# Design review: a minibinder for a Phyllobacteriaceae DUF4128 protein

The binder covers one face of a helix and the long loop that follows it on the target, a DUF4128 domain-containing protein from Phyllobacteriaceae. This surface runs from glutamates and threonines to small residues and exposed nonpolar side chains. The binder is a helical minibinder of 90 residues.

Target sequence: MPSIPEDIETALFTRAAGLAALTGLPLAWPNVSFSAPPSGRYLRVSHLPNQTQRLFINSAAHRRPGILQISVVVPLNVGASAATRIAGQVAEHFPMDLRMTSGGVSVRVTKAPDIAPAIKEDAAWIVPVSVSFEALA

Starting design: SAFSKNLEALFKFMKDMPPPMLARVGWAAGLIDLKRVLRKNKKLSKKEKKEIIKYYEKKGEEFRKEAKSLSRKEVEKRLRKMAKDIKKYQ

Here is the predicted structure of the unmutated complex.
Amino acid sequence: MPSIPEDIETALFTRAAGLAALTGLPLAWPNVSFSAPPSGRYLRVSHLPNQTQRLFINSAAHRRPGILQISVVVPLNVGASAATRIAGQVAEHFPMDLRMTSGGVSVRVTKAPDIAPAIKEDAAWIVPVSVSFEALA
Amino acid sequence: SAFSKNLEALFKFMKDMPPPMLARVGWAAGLIDLKRVLRKNKKLSKKEKKEIIKYYEKKGEEFRKEAKSLSRKEVEKRLRKMAKDIKKYQ
């Protein structure tokens, strides 16, 4: 039987997988080996840790907030607009009040995704997009 | 169908996804499509639709356990079969 955290992850990842068709880019999943494409363009999926919400755990329907981060990764020195456009596609894929389900778990996007300032790494230009969600289970 | 196209994109763009994860994500996507197709089906009762959904939910749990021992090609074949099965309800 899948656990509630696994069902939350399945709901989020199933929605995120649709980004492959939408953007034409591969996704790097957490703790999965990944080979960057020759273009250097891809999406990195992360599930950020939450604050402990123990007071909500013992109700009939627990409130389980969290953040799904989708980072747009592109090569350096190709201009900022490519990553900005892709980040916009990611944000539009997770509109506020979107509901995603897996098993008996319902996950809802609680606000419009936050597009963070770009991060310049040694070999990549990265734009994080943070999707806030809440699971009720 | 939209599920079939989404499956082929998933296979193409996520070559490194391990078989158990591919089974989990692929089957969950299939369940979404199944529910959409059943909602439009006028031949089946509400009770029959619920039983079909339960059947495929249970089959998905079994598939996910089996996928630990399946090759990626075997998982892809099972997901394509699900897509064909869903068409039966259109």
């Amino acid at each position: 039987m899948p656990s509630i955290p696994e069902d939350i992850e399945t709901a989020l990842f199933t929605r995120a997988a649709g980004l492959a068709a939408l953007t034409g880019l591969p996704l790097a999943w957490p703790n999965v080996s990944f080979s960057a494409p020759p273009s250097g363009r891809y999406l990195r999926v992360s599930h950020l840790p939450n604050q402990t919400q123990r007071l909500f755990i013992n109700s009939a329907a627990h409130r389980r907030p969290g953040i799904l981060q989708i980072s747009v990764v592109v090569p350096l020195n190709v201009g900022a607009s490519a990553a900005t456009r892709i980040a916009g596609q990611v944000a539009e894929h997770f509109p506020m009040d979107l509901r995603m389900t897996s098993g008996g778990v319902s996950v809802r996007v609680t606000k419009a995704p936050d597009i963070a300032p770009a991060i310049k790494e040694d070999a990549a230009w990265i734009v994080p997009v943070s999707v806030s969600f809440e699971a009720l289970a | 169908s939209a599920f079939s196209k989404n499956l082929e994109a998933l296979f193409k763009f996520m070559k490194d996804m391990p078989p158990p994860m591919l089974a989990r994500v692929g089957w969950a996507a299939g369940l979404i499509d199944l529910k959409r197709v059943l909602r439009k089906n006028k031949k089946l009762s509400k009770k029959e639709k619920k039983e079909i959904i339960k059947y495929y939910e249970k089959k998905g749990e079994e598939f996910r356990k089996e996928a630990k021992s399946l090759s990626r090609k075997e998982v892809e074949k099972r997901l394509r079969k699900m897509a064909k099965d869903i068409k039966k309800y259109q």

Every structure and change in binding described here is computed, and none is measured. Each variant is made from the running best, initially the starting design, and compared with it.

## The target's loop and the helix beside it

The predicted effect of F13E with D16S is unfavorable for binding. Binder F13, on helix 1, rests against target A20, G24, L25 and P26, while D16, in the following loop, hydrogen-bonds to the backbone of target S35. The variant has no reliably modelled position on the target. A charge on that nonpolar patch may be costly, but so may shortening the loop side chain.

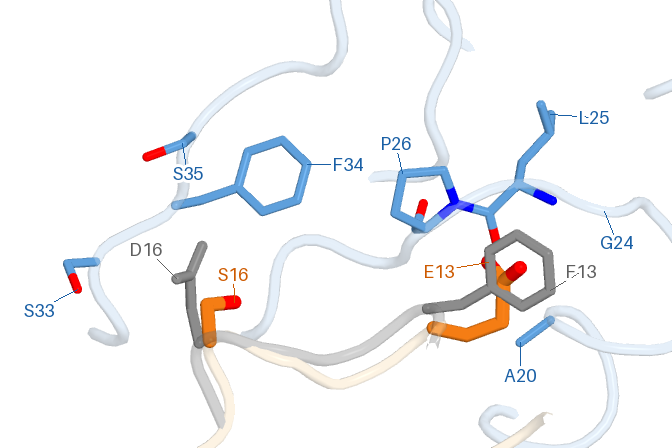
F13E and D16S are overlaid on the earlier pose near target P26 and S35, with old side chains gray, new ones orange and target residues blue. Dashes in these pictures mark polar contacts in a single prediction; the discussion ignores those that don't recur across predictions.

The thing to know about R24L is that it weakens the predicted interaction. On binder helix 2, R24 forms a salt bridge with target E9 and both hydrogen-bonds to and leans on target T10. Leucine can supply neither polar bond, which may be why no dependable pose emerges.

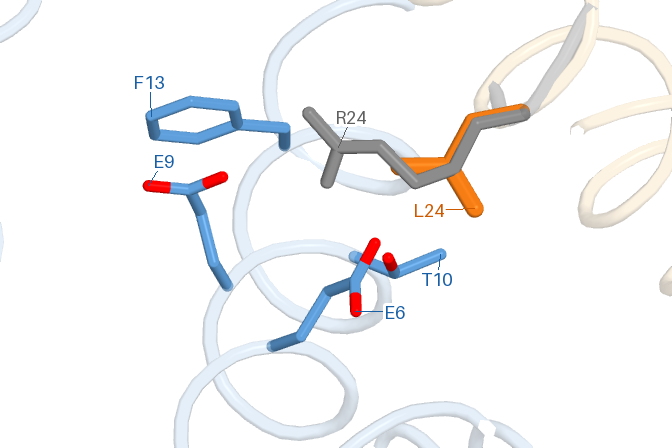
R24L is overlaid on the earlier pose beside target E9 and T10.

For F13K, the model expects binding to fall. The binder trades its ring against target A20 and G24 through P26 for a flexible, charged chain, and its placement becomes uncertain. The patch probably offers little to repay taking lysine out of water.

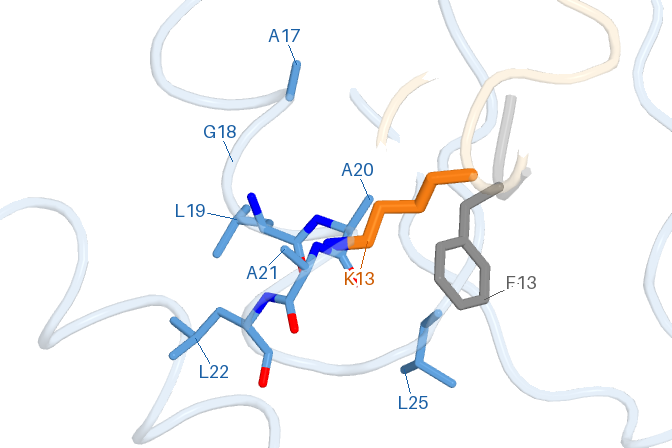
F13K is overlaid on the earlier pose near target A20 and L25.

Between F13W with P18V and the running best, the predicted advantage goes to the running best. The first swap enlarges the binder's ring beside target L25 and P26, and the second replaces a rigid loop proline that touches target V32. Crowding or a looser loop could be responsible, but there is no trustworthy complex to inspect.

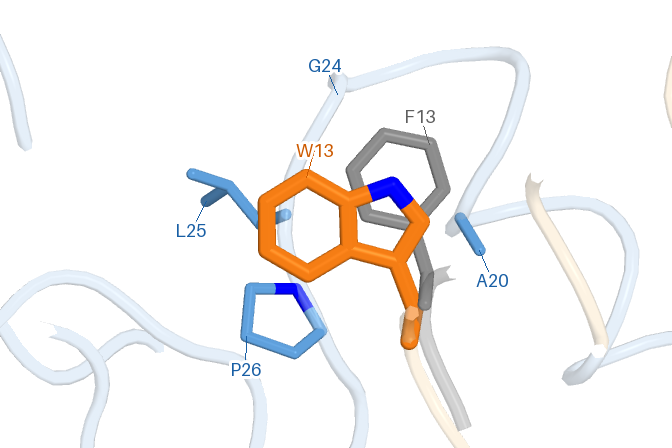
F13W is shown with target A20, G24, L25 and P26.

Relative to the running best, I32A makes the predicted interaction weaker. Binder I32, on helix 2, only grazes target T14, yet the alanine variant cannot be placed with confidence. So marginal a contact does not explain the loss.

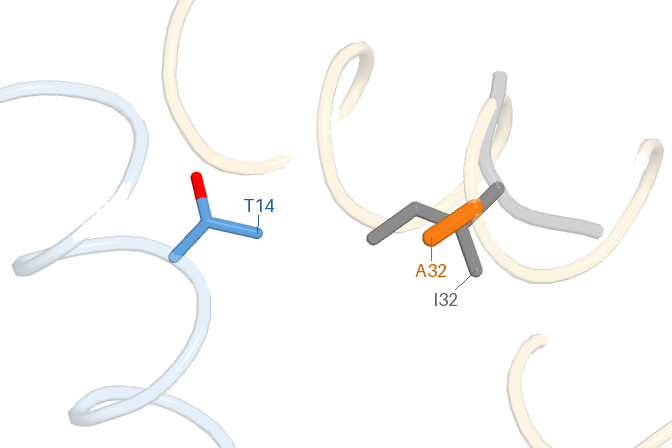
I32A is shown beside target T14.

M17E is computed to be unfavorable for binding. Binder M17 reaches from the loop to lie against target W29, and with glutamate the pose is unresolved. A carboxylate is likely a poor substitute for a pliable, nonpolar chain against an indole ring.

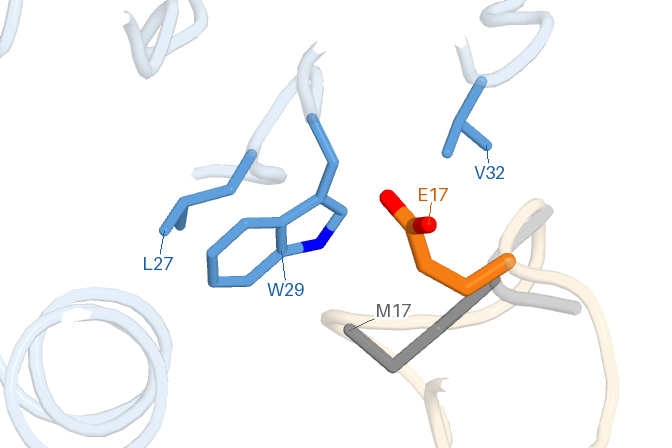
M17E is overlaid on the earlier pose near target L27, W29 and V32.

F13I weakens the modelled interaction with the target and leaves the binder's position in doubt. Isoleucine is still nonpolar, so that property alone seems insufficient for the patch around target L25 and P26. Its branch close to the backbone may fit poorly there or strain binder helix 1.

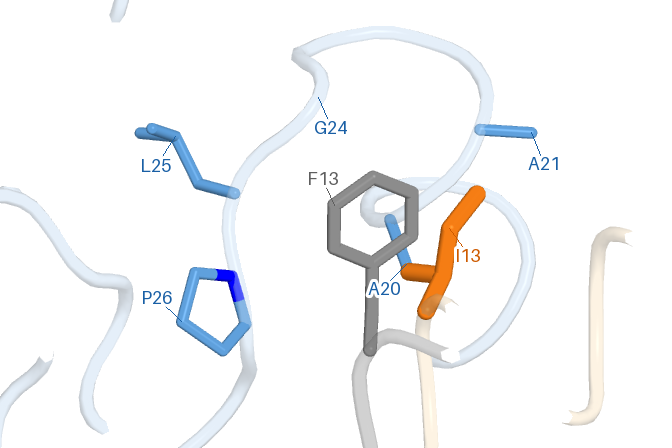
F13I is shown with target A20, L25 and P26.

With P18Q, binding is expected to fall. Binder P18 sits against target V32, whereas the glutamine variant finds no convincing pose. Proline may both cover the valine and hold the binder's loop in shape, which would also fit the earlier variant containing P18V.

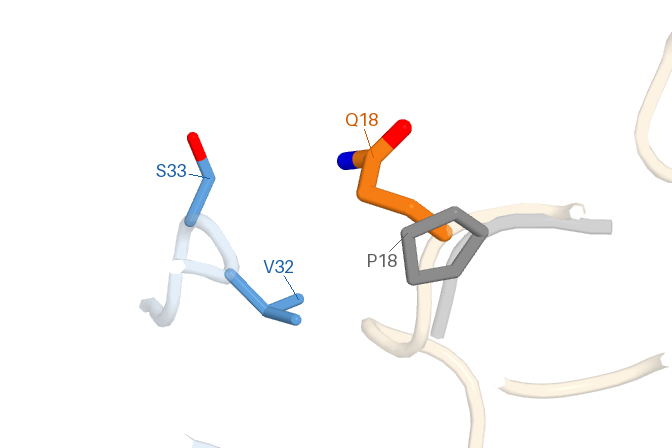
P18Q is shown beside target V32 and S33.

## The target's N-terminus

E61Q against the running best is roughly a tie in predicted binding, so the swap is not kept. On binder helix 3, E61 brushes target M1 and P2, and Q61 settles more closely on P2. Neither the charge nor the closer contact appears to matter much at this edge.

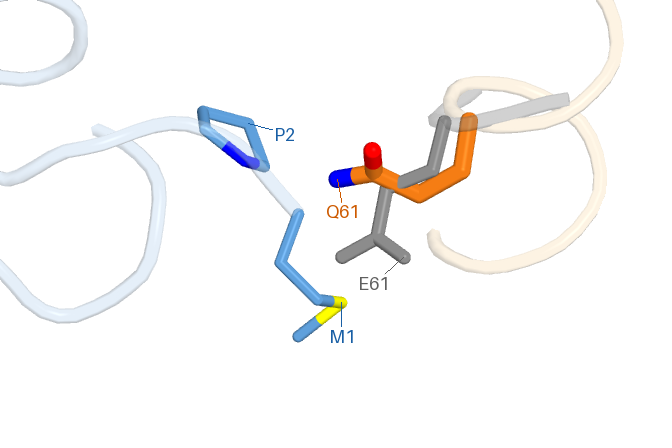
E61Q is shown with target M1 and P2.

## Binder helix 1 and the adjoining loop

Relative to the running best, F13W alone makes the predicted interaction weaker, so this swap is harmful in the model even without P18V. No reliable pose replaces the packing of binder F13 on target A20 and G24 through P26. The larger ring may simply not fit.

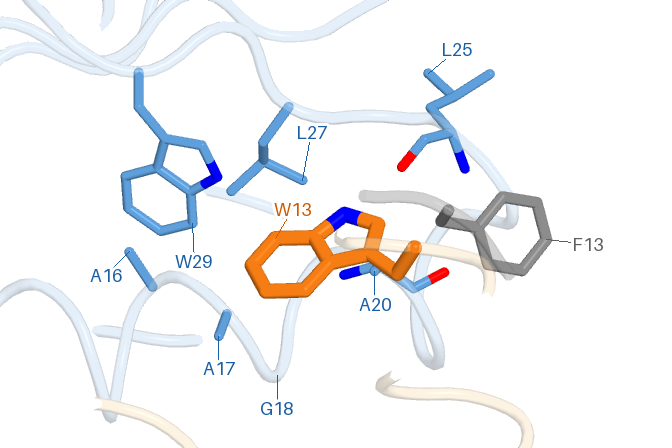
F13W is overlaid on the earlier pose near target A20, L25 and L27.

The modelled effect of M17F is unfavorable for binding. An aromatic ring could in principle stack on target W29, where binder M17 rests, but the complex becomes uncertain. Taken with M17E, this suggests that methionine's shape and flexibility matter along with its nonpolar character.

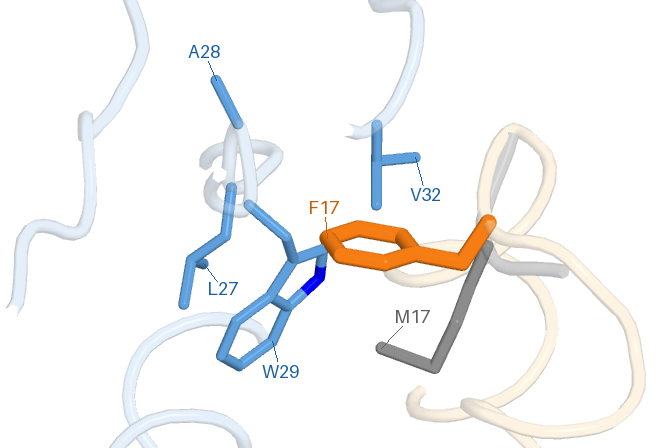
M17F is overlaid on the earlier pose beside target W29 and V32.

The thing to know about N6F is that it greatly strengthens the predicted interaction, and it becomes the running best. On binder helix 1, N6 hardly reaches target A21, while F6 lies across target A17 and G18. Alanine and glycine leave an open, shallow spot on a helix, and a flat ring probably covers it far better than a short amide.

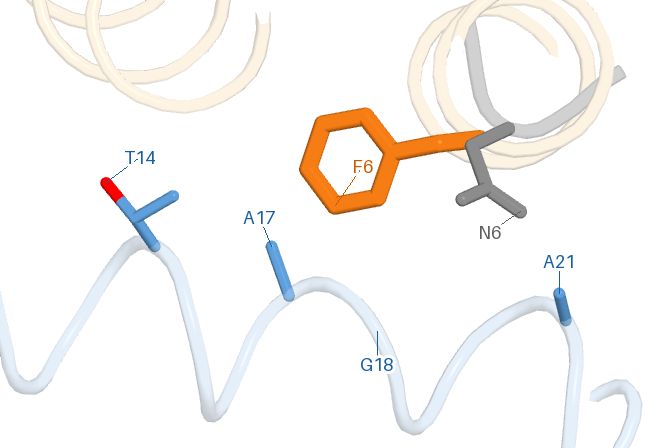
N6F is shown with target A17, G18 and A21.

For F6H, the model expects binding to fall sharply. Binder H6 stays on target A17 but loses G18, and a contact gained between binder V25 and target F13 does not compensate. The smaller, more polar ring likely covers less of the spot and costs more to bury.

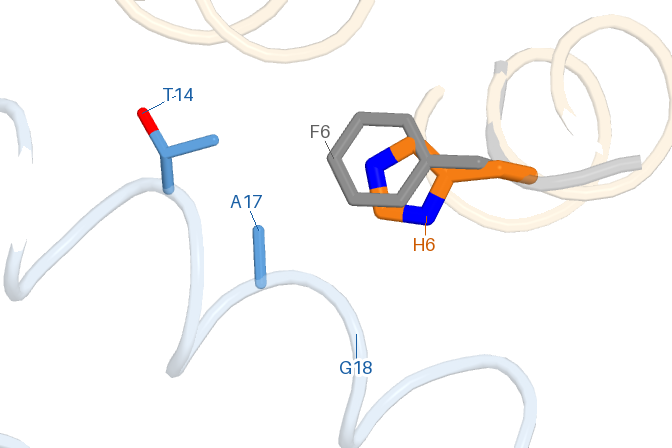
F6H is shown with target T14, A17 and G18.

Between F13L and the running best, the predicted advantage goes to the variant, and L13 is carried forward with F6. Binder L13 meets the same target A20, G24, L25 and P26, while binder D16 loses its hydrogen bond to the backbone of target S35. These contacts do not explain the gain. Leucine may fit more comfortably than a ring or isoleucine, although isoleucine and tryptophan appear only in variants lacking F6.

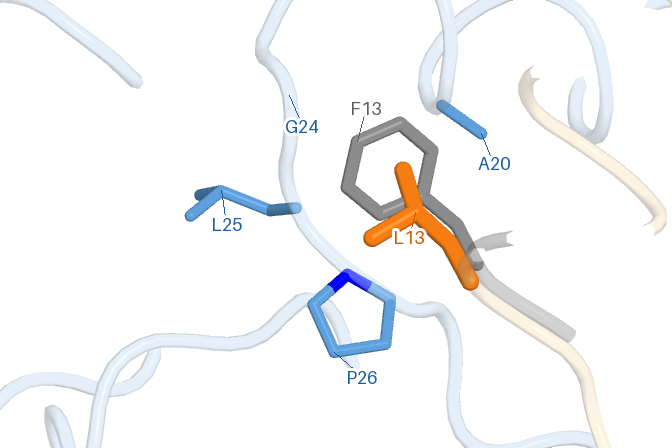
F13L is shown with target A20, G24, L25 and P26.

Relative to the running best, D16S with M17E makes the predicted interaction much weaker, with no dependable pose. Binder D16 now only skims target V32 through S35, while binder M17 still lies on target W29. The earlier loss with M17E alone makes it the likelier cause, though D16S may contribute.

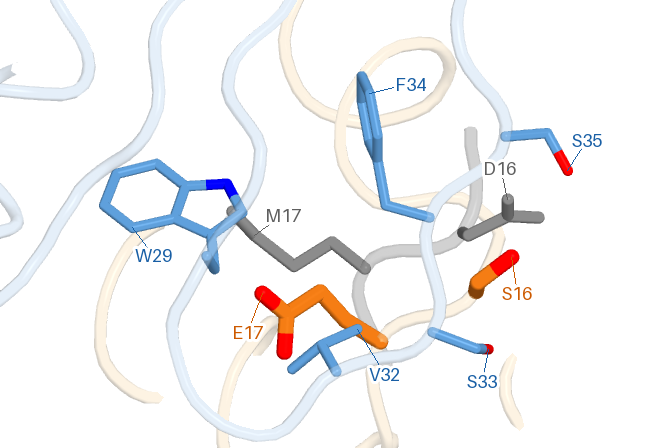
D16S and M17E are shown with target W29 and V32 through S35.

L13K is computed to be strongly unfavorable for binding. Binder K13 keeps leucine's neighbors and adds a hydrogen bond to the backbone of target G24, and binder M14 gains contact with target A17. As with F13K, the cost of partly burying a charge probably dominates, even though the interface has more contacts.

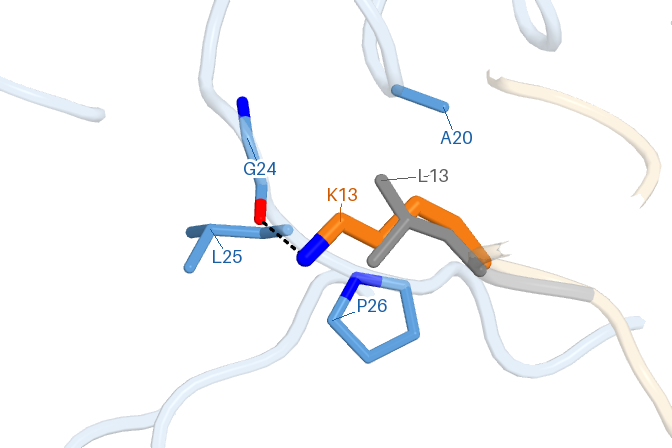
L13K is shown with target A20, G24, L25 and P26.

## Binder helix 2 and the target's polar residues

A28N with I32N strengthens the modelled interaction, and both swaps join the running best. Before, binder A28 rests on target T14 and binder I32 just brushes it. Now N28 packs against target T10 and S102 and hydrogen-bonds to target T14 and the backbone of T101, while N32 also hydrogen-bonds to T101. Binder V25 gains contact with target F13 as well. Short amides seem to suit these hydroxyl and backbone groups, extending the interface onto a target strand, but neither swap can be credited alone.

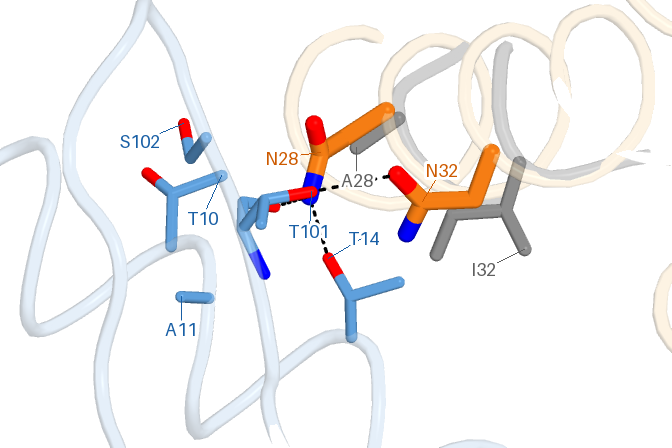
A28N and I32N are shown with target T10, T14, T101 and S102.

For A29Q, the model expects binding to hold, and the running best is unchanged. Binder A29 scarcely meets target T14, whereas Q29 packs against it. The added contact may only offset the cost of ordering a longer side chain.

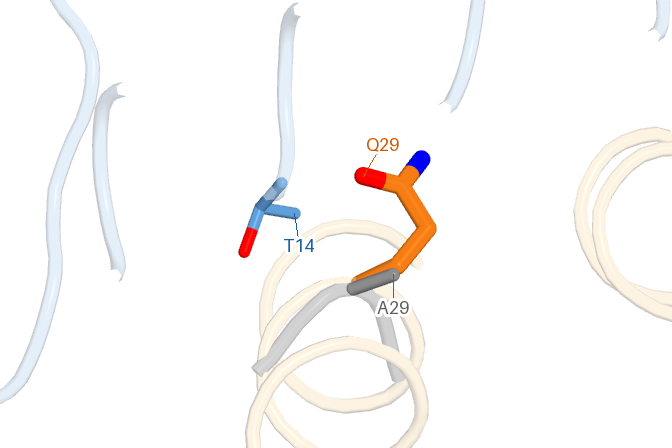
A29Q is shown beside target T14.

Between R24Y and the running best, the running best has a large predicted advantage. Binder Y24 hydrogen-bonds to target E9, but the salt bridge and the contacts with target T10 are gone, and binder V25 loses its packing on target F13 and T14. Together with R24L, this suggests that arginine's charge and reach help seat helix 2.

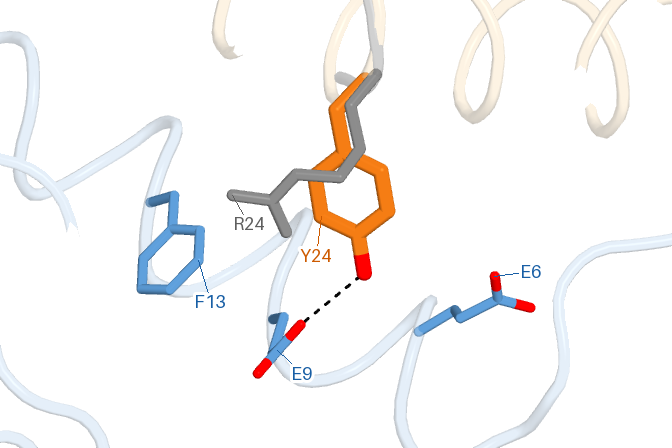
R24Y is shown near target E6, E9 and F13, with the old binder overlaid on the new pose.

## The whole interface

The best design carries N6F, F13L, A28N and I32N. It is predicted to bind far better than the starting design, and its interface is modelled with confidence.

Final design: SAFSKFLEALFKLMKDMPPPMLARVGWNAGLNDLKRVLRKNKKLSKKEKKEIIKYYEKKGEEFRKEAKSLSRKEVEKRLRKMAKDIKKYQ

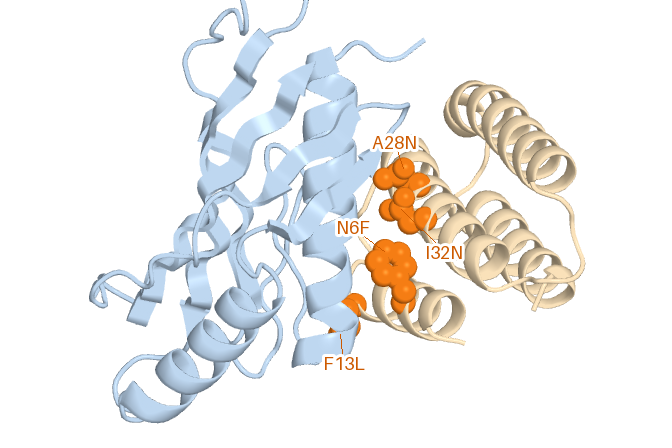
The final complex shows the target in pale blue and the binder in pale orange, with side chains changed from the start as orange spheres.

The predictions favor closely fitted nonpolar side chains on binder helix 1 and its loop: phenylalanine at 6 over target A17 and G18, leucine at 13 around target L25 and P26, methionine at 17 on target W29, and proline at 18 on target V32. On helix 2 they favor polar partners, with arginine at 24 for target E9 and T10, and asparagines together at 28 and 32 for target T14 and T101. Binder A9, M14, M21 and V25 add packing, and R64 forms a salt bridge with target E6, but no variant tests these positions.

The predictions argue against charge at binder positions 13 and 17, tryptophan or isoleucine at 13, phenylalanine at 17, histidine at 6, glutamine at 18, leucine or tyrosine at 24, and alanine at 32. Glutamine at 29 or 61 adds contact without a predicted gain, so matching the local shape and chemistry appears to count for more than touching more of the target.